# Mutating an antibody Fv against a bacterial Pathogenicity locus protein

Target, Pathogenicity locus from Bacteria: MLQKEKNRTGDLQKIPGVGANMEQYLQNIGIHCIADLKGKDPEELYHLDCLKKGFQEDRCVLYVFRCAVYFAEHEQHENG

Starting Fv, with heavy (H:) and light (L:) chains each numbered sequentially: VH: EVQLVQSGAEVKKPGASVKVSCKASGYTFTDHVIYWVRQAPGQGLEWIGEIEPMFGMTNFNEKFKSRATLTVDTSTSTAYLELSSLRSEDTAVYYCARDGSEDYWGQGTLVTVSS VL: DIQMTQSPSSLSASVGDRVTITCKASQNVYLSGAWFQQKPGKAPKGLIRSATSLESGVPSRFSGSGSGTDFTLTISSLQPEDFATYYCQQGLSLSMTFGQGTKVEIK

This is the structural model for those sequences.
Amino acid sequence: MLQKEKNRTGDLQKIPGVGANMEQYLQNIGIHCIADLKGKDPEELYHLDCLKKGFQEDRCVLYVFRCAVYFAEHEQHENG
Amino acid sequence: EVQLVQSGAEVKKPGASVKVSCKASGYTFTDHVIYWVRQAPGQGLEWIGEIEPMFGMTNFNEKFKSRATLTVDTSTSTAYLELSSLRSEDTAVYYCARDGSEDYWGQGTLVTVSS
Amino acid sequence: DIQMTQSPSSLSASVGDRVTITCKASQNVYLSGAWFQQKPGKAPKGLIRSATSLESGVPSRFSGSGSGTDFTLTISSLQPEDFATYYCQQGLSLSMTFGQGTKVEIK
Repeated sequence: MLQKEKNRTGDLQKIPGVGANMEQYLQNIGIHCIADLKGKDPEELYHLDCLKKGFQEDRCVLYVFRCAVYFAEHEQHENG
Repeated sequence: EVQLVQSGAEVKKPGASVKVSCKASGYTFTDHVIYWVRQAPGQGLEWIGEIEPMFGMTNFNEKFKSRATLTVDTSTSTAYLELSSLRSEDTAVYYCARDGSEDYWGQGTLVTVSS
Repeated sequence: DIQMTQSPSSLSASVGDRVTITCKASQNVYLSGAWFQQKPGKAPKGLIRSATSLESGVPSRFSGSGSGTDFTLTISSLQPEDFATYYCQQGLSLSMTFGQGTKVEIK
């Protein structure tokens, strides 16, 4: 029986620059929702992603992680 | 056929500014970081800084942070390095390069700073 | 900043020689060591990324090894076109850095 991967229709992919691939990168290093990004160091997230993959990621990934942490820490999700 | 084509050589006096362009083609400009490296005559490679074109985010070598400005124009797929308050030790070939699984470099731009 | 220190600063070798260049990072950069080749009057050209991965079009006589703080570039049998300056580089930190270079000259 084929089971489709659950579509994550908004949480991590609400972040600018985070599509399905970037969502997968974040999930692989233990980030499953926007709240998980609060207080994280983007450079450390980049290091973990490189370690999990066994090669150096393109540096653009580092900048997406910087944006993602900023978004999580400045998102007004309680205000709407 | 990724290409980075830089602007031509410049001669400047101490205290002036220079702006070097780097026009990219053959790939999606906003998908890759552009970084800048210089090489003084007979010397090694010195990283100046980089810019991520999607967000306009930058990082700089501390040595250059107060004098260097990096910008992009996504409509023309062009990156720019501006270096102000030039000194004779800023005489070098300036390169732009695209970060990625394969690297690509511009041809270099000689900037000569002399009285 | 992460300092990259190359050894030796220069070397003389003959065609066919095995050449080894080393690079030491001032702190752990995991697998993020890279190697570049530069010929006079030309832009640098990438050879090795992620410590061991040859870039496209790079001859198999080039190899990279190491991780953490210690990285090595090896040319198994030096060819005339390999006389150049070689740089190691780390791209893990926000501030990318290069080693000081190693000039490989004809003996």

Every structure and binding outcome here is computed, not measured.

## Mutant 1

L:serine 32 to threonine is paired with L:leucine 94 to methionine. The serine touches Gln56 (unprefixed residues are the target's); the leucine touches Glu43 and Leu62, with backbone hydrogen bonds to Glu43 and Arg59.

Predicted affinity is about the same, and the start remains the running best. L:Thr32 keeps Gln56. L:Met94 reaches Tyr63 and Arg66 but loses the Glu43 hydrogen bond, perhaps an even trade.

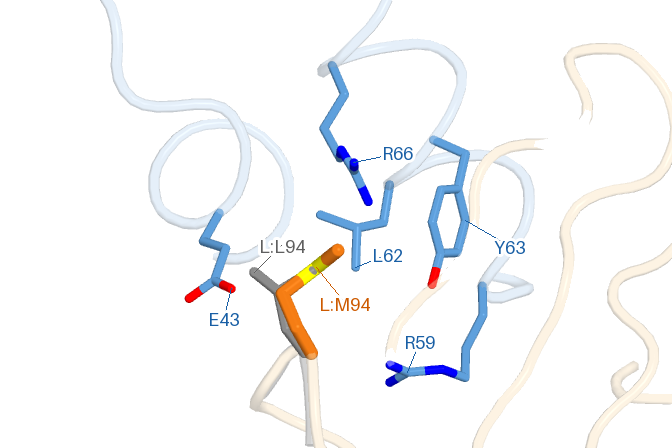
L:leucine 94 to methionine, old side chain gray and new orange, with target Glu43, Leu62, Tyr63 and Arg66 in blue. Here and below, any dashes link polar atoms that lie close in one sampled model; the text follows the consensus of the predictions, so the two can differ.

## Mutant 2

L:leucine 31 to lysine changes a residue resting on Gly54. The calculation has no clear preference, so leucine stays. Lysine makes the same contact, its hydrocarbon stem probably standing in for leucine.

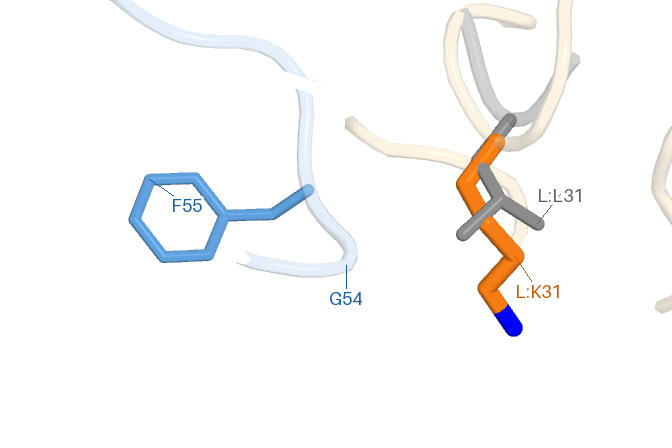
L:leucine 31 to lysine, beside Gly54 and Phe55.

## Mutant 3

H:phenylalanine 55 to leucine accompanies H:serine 101 to leucine. The ring covers Pro16, Val64 and Cys67, and the serine's backbone hydrogen-bonds to Asp58.

Predicted affinity holds level, and neither mutation is kept. Both leucines preserve those contacts. The nonpolar patch apparently needs no ring, and a backbone bond can survive a change of side chain.

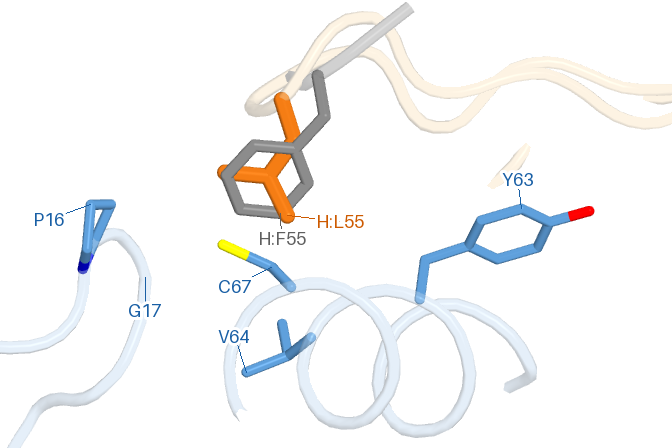
H:phenylalanine 55 to leucine, near Pro16, Val64 and Cys67.

## Mutant 4

The mutations are L:serine 50 to histidine and L:leucine 94 to glycine. The serine touches Phe55 and hydrogen-bonds to the Gln56 backbone; the leucine lies against Glu43 and Leu62.

Predicted affinity falls, and the pair is dropped. Histidine keeps serine's contacts and adds packing against Gln56, whereas glycine retains only the backbone bond to Arg59. Lost packing at L:94 is a plausible cause, though not tested alone.

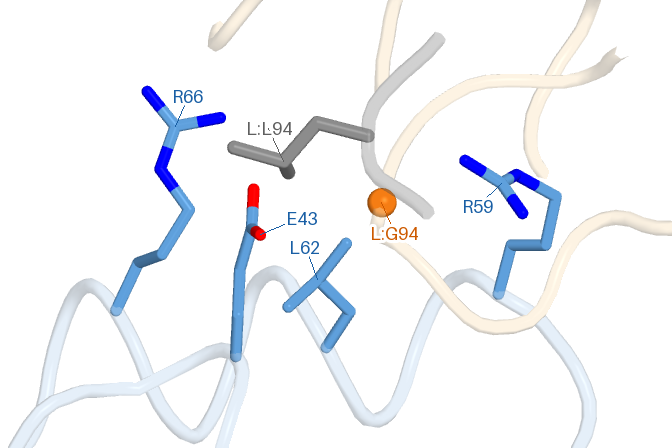
L:leucine 94 to glycine, with Glu43, Arg59 and Leu62.

## Mutant 5

H:glutamate 50 to tyrosine comes with L:leucine 31 to isoleucine. The glutamate forms a salt bridge with Arg59 and a hydrogen bond with Tyr63; the leucine touches Gly54.

The calculation strongly disfavors the pair, which is discarded. No reliable complex emerges, so new contacts are unknown. Replacing Arg59's charged partner with a bulky neutral ring may be the more disruptive change.

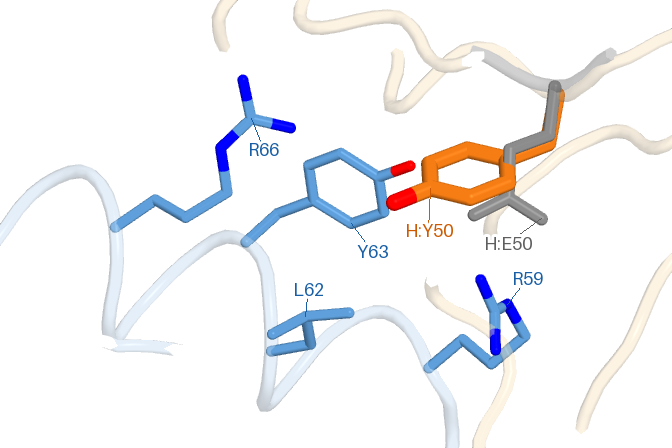
H:glutamate 50 to tyrosine, overlaid on the earlier pose near Arg59 and Tyr63.

## Mutant 6

H:glutamate 52 to phenylalanine is combined with L:glycine 33 to leucine. The glutamate touches only Tyr63, and the glycine has no steady target contact.

Predicted affinity rises, making this the running best. H:Phe52 spans Cys60, Tyr63 and Val64, while L:Leu33 merely grazes Gln56. Nearby, H:Phe55 gains Tyr63 and H:Met57 gains Cys67. This largely nonpolar helix face probably suits a ring better than a carboxylate, although either mutation could contribute.

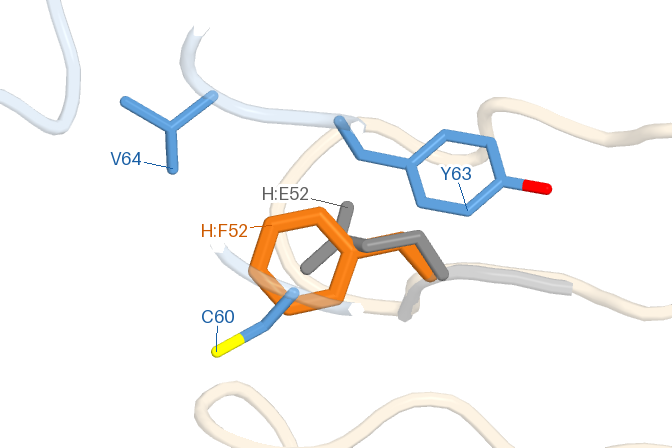
H:glutamate 52 to phenylalanine, with Cys60, Tyr63 and Val64.

## Mutant 7

H:glutamate 50 to aspartate shortens the partner of Arg59 and Tyr63, while H:methionine 57 to phenylalanine alters a residue lying across Tyr63, Arg66 and Cys67.

The pair is disfavored by the calculation and set aside. Both residues keep their partners, and the salt bridge survives. However, L:Gly91 loses its backbone bond to Arg59 and H:Phe55 leaves Tyr63. Other hydrogen bonds form, so the contacts give no clear explanation.

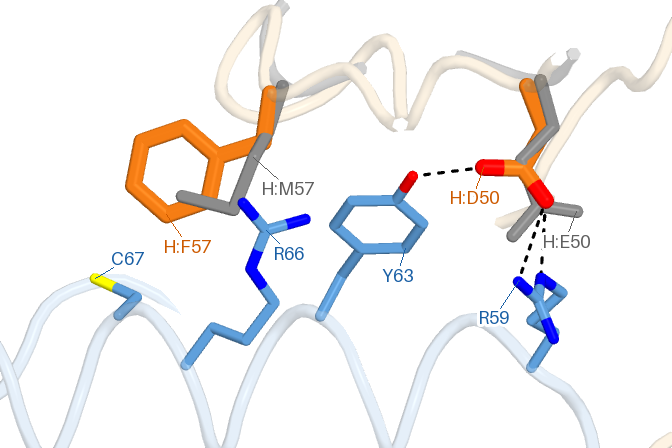
H:glutamate 50 to aspartate and H:methionine 57 to phenylalanine, with Arg59, Tyr63, Arg66 and Cys67.

## Mutant 8

H:phenylalanine 52 to leucine and H:phenylalanine 55 to arginine replace neighboring rings. The first covers Cys60, Tyr63 and Val64, the second Pro16, Tyr63, Val64 and Cys67.

Predicted affinity falls sharply, so both rings stay. The Fv cannot be placed with confidence. Shrinking one nonpolar residue while charging its neighbor may be more than this patch tolerates.

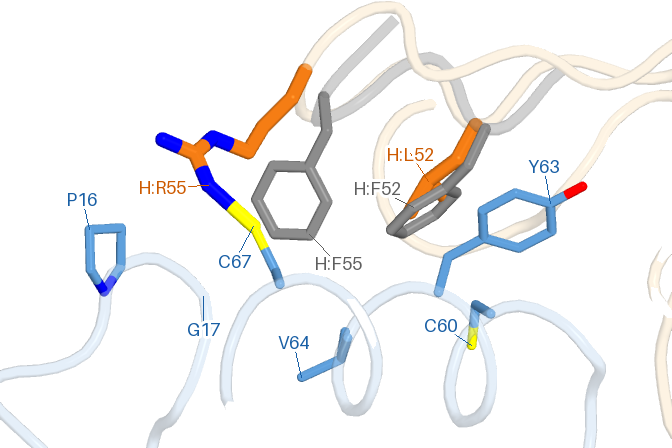
H:phenylalanine 52 to leucine and H:phenylalanine 55 to arginine, near Pro16, Cys60, Tyr63 and Val64.

## Mutant 9

H:phenylalanine 52 to asparagine, facing Cys60, Tyr63 and Val64, joins L:serine 32 to arginine, facing Gln56.

This mutant is heavily disfavored by the calculation and dropped. Its binding geometry is uncertain. Small, polar asparagine may forfeit the ring's packing, and arginine may crowd the light-chain interface.

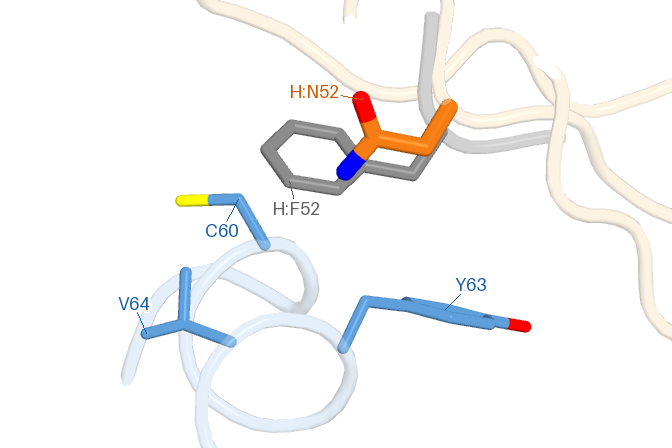
H:phenylalanine 52 to asparagine, superimposed on the earlier pose beside Cys60, Tyr63 and Val64.

## Mutant 10

The single mutation is L:serine 32 to isoleucine, where serine touches only Gln56.

The calculation favors it, and it becomes the running best. Isoleucine keeps Gln56 and adds Tyr46 and Cys50. L:Leu31 gains Phe55 and Gln56, and L:Arg49 also meets Gln56. The larger nonpolar side chain likely fills a space between target helix and loop that serine and threonine leave open.

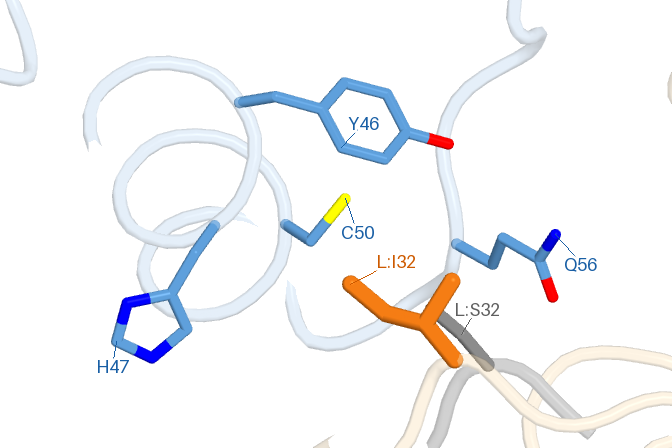
L:serine 32 to isoleucine, among Tyr46, His47, Cys50 and Gln56.

## Mutant 11

H:phenylalanine 55 to aspartate replaces a ring now touching Pro16, Gly17, Val64 and Cys67.

Little changes in predicted affinity, and phenylalanine is retained. Aspartate only brushes Cys67; elsewhere L:Ile32 gains His47 and L:Leu94 loses packing against Glu43. The ring's contacts seem to contribute less than their extent suggests.

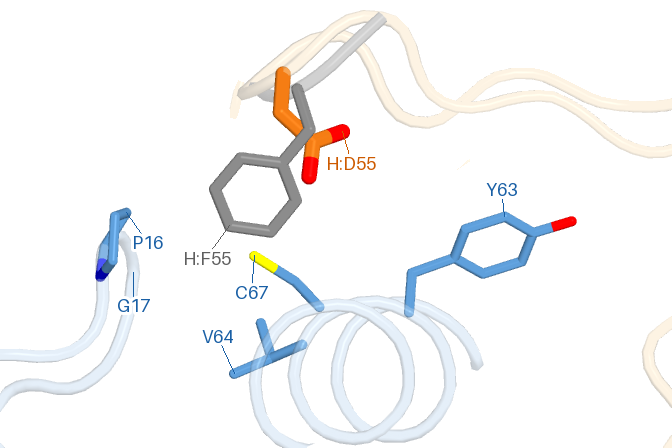
H:phenylalanine 55 to aspartate, near Pro16, Gly17, Val64 and Cys67.

## Mutant 12

H:glutamate 50 to phenylalanine is paired with L:tyrosine 30 to arginine. The glutamate holds Arg59 and Tyr63, and the tyrosine rests on His47 and Leu51.

Predicted affinity falls steeply, and neither is kept. There is no dependable pose to inspect. As in mutant 5, a ring cannot supply the salt bridge, though losing the tyrosine's packing may also matter.

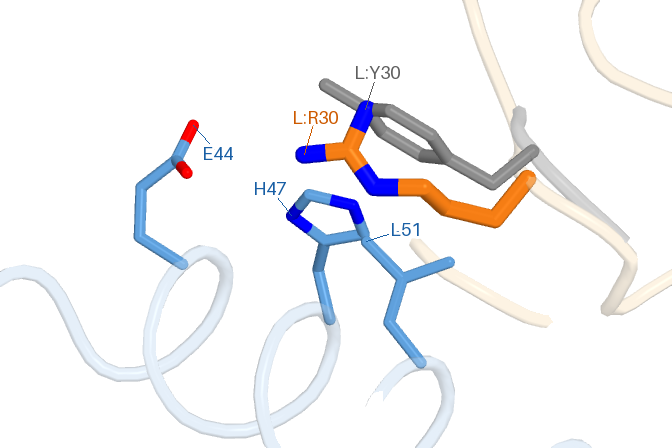
L:tyrosine 30 to arginine, overlaid on the earlier pose near Glu44, His47 and Leu51.

## Mutant 13

H:glycine 100 to arginine adds a side chain where CDR-H3 just grazes Asp58.

The calculation disfavors it, so glycine stays. Arginine lies against Asp58 without forming a salt bridge. That contact does not explain the loss; the loop may need glycine's small size or flexibility.

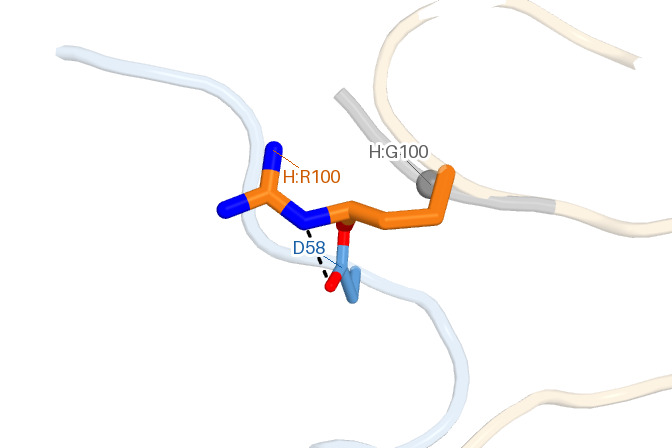
H:glycine 100 to arginine, beside Asp58.

## Mutant 14

H:phenylalanine 55 to leucine returns, now with L:leucine 94 to phenylalanine. H:Phe55 covers Pro16, Gly17, Val64 and Cys67; L:Leu94 touches Glu43, Leu62, Tyr63 and Arg66.

Predicted affinity rises, and both mutations enter the running best. L:Phe94 adds Pro42 and preserves the backbone bonds to Glu43 and Arg59. H:Leu55 gives up Gly17, and H:Phe52 leaves Val64. Fuller packing across the helices at L:94 is the likelier reason, since mutant 3 showed no gain with H:Leu55, but neither mutation is isolated.

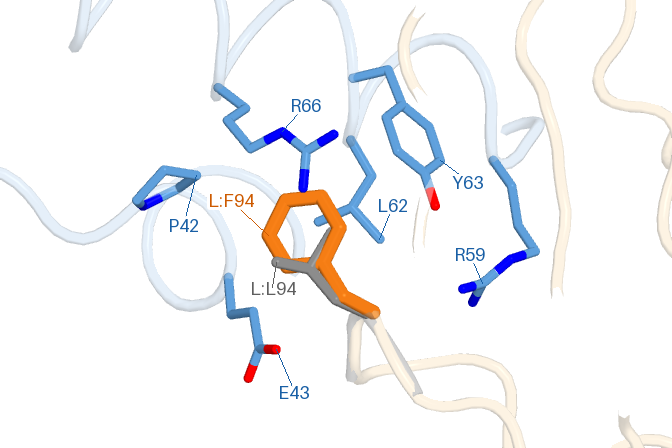
L:leucine 94 to phenylalanine, among Pro42, Glu43, Leu62, Tyr63 and Arg66.

## Mutant 15

H:serine 101 to leucine accompanies H:aspartate 103 to tyrosine. The serine's backbone bonds to Asp58, while the aspartate has no lasting target contact.

The calculation rates this about equal, leaving the running best unchanged. H:Leu101 trades the Asp58 bond for contact with Phe55, and H:Tyr103 skims Gln56. H:His32 picks up a hydrogen bond to Asp58, possibly compensating.

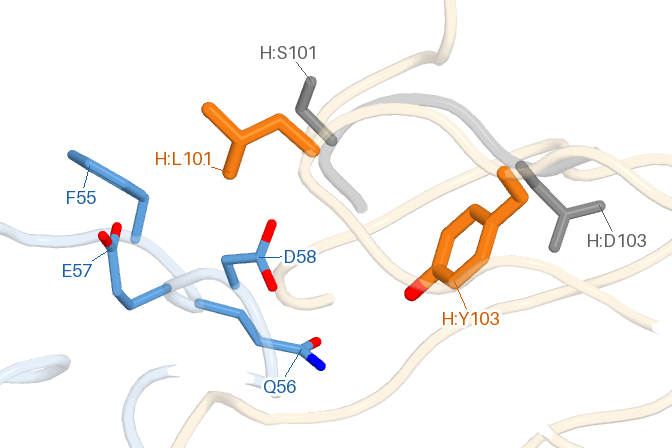
H:serine 101 to leucine and H:aspartate 103 to tyrosine, with Phe55, Gln56 and Asp58.

## Mutant 16

H:phenylalanine 52 to aspartate comes with L:leucine 33 to isoleucine. The ring sits on Cys60 and Tyr63; the leucine scarcely reaches Gln56.

A large fall in predicted affinity rules the pair out, and no trustworthy complex is obtained. A carboxylate probably suits the ring's site poorly. Yet the starting design tolerates glutamate there, so aspartate's shorter reach or the branching of L:Ile33 may contribute.

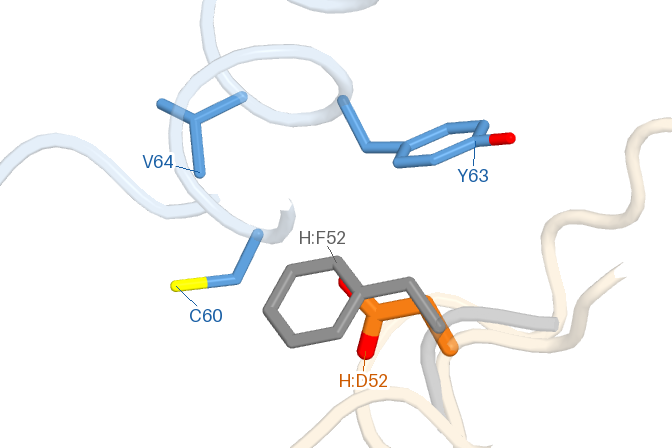
H:phenylalanine 52 to aspartate, placed on the earlier pose with Cys60, Tyr63 and Val64.

## Mutant 17

The mutations are H:asparagine 59 to leucine and L:leucine 31 to arginine. The asparagine touches Tyr63, and L:Leu31 lines Gly54, Phe55 and Gln56.

The calculation strongly disfavors the pair, and it is dropped. H:Leu59 adds Arg66, but L:Arg31 exchanges its packing for a hydrogen bond to the Gly54 backbone. L:Ile32 loses Tyr46 and His47, and L:Phe94 loses Tyr63. Either mutation, or both, may loosen the light chain's fit.

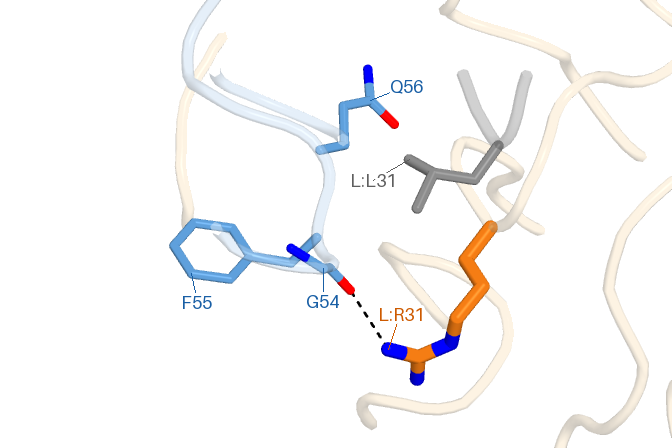
L:leucine 31 to arginine, beside Gly54, Phe55 and Gln56.

## The resulting design

Mutant 14 is the overall best, with predicted affinity far above the start. It carries H:Phe52, H:Leu55, L:Ile32, L:Leu33 and L:Phe94, and its interface is predicted with confidence.

Final sequence: VH: EVQLVQSGAEVKKPGASVKVSCKASGYTFTDHVIYWVRQAPGQGLEWIGEIFPMLGMTNFNEKFKSRATLTVDTSTSTAYLELSSLRSEDTAVYYCARDGSEDYWGQGTLVTVSS VL: DIQMTQSPSSLSASVGDRVTITCKASQNVYLILAWFQQKPGKAPKGLIRSATSLESGVPSRFSGSGSGTDFTLTISSLQPEDFATYYCQQGLSFSMTFGQGTKVEIK

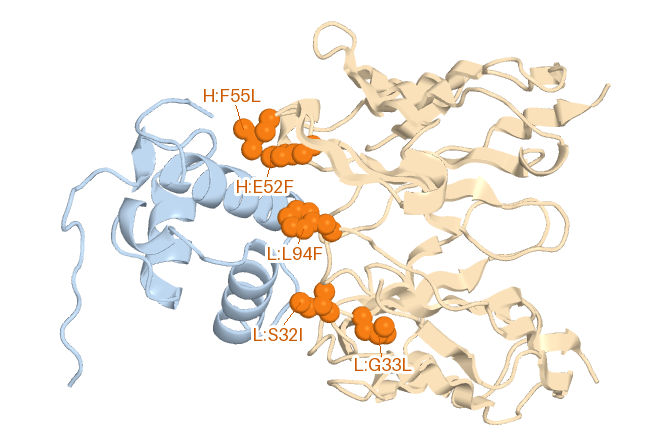
The final complex, target pale blue and binder pale orange, with side chains that differ from the start as orange spheres.

## What this target wants from a binder

The predictions favor a polar anchor flanked by nonpolar packing. Arg59 takes a salt bridge from H:Glu50 and hydrogen bonds from the backbones of L:Gly91, L:Ser93 and L:Phe94, while H:Asp99 bonds to its backbone. Tyr63 is surrounded by H:Val33, H:Glu50, H:Phe52, H:Met57 and L:Phe94.

The clearest computed preference is isoleucine at L:32, against Tyr46, His47 and Cys50, because it is tested alone. Phenylalanines at H:52 and L:94 are favored within paired mutations. H:55 is more permissive, accepting leucine or aspartate, and H:101 appears to tolerate leucine.

The predictions argue against arginine at H:100. With less certainty, because each has a companion mutation, they also disfavor replacing H:Glu50 or H:Phe52, glycine at L:94, and arginine at H:55, L:30, L:31 or L:32. They favor keeping the Arg59 anchor intact and fitting nonpolar side chains against the neighboring helices.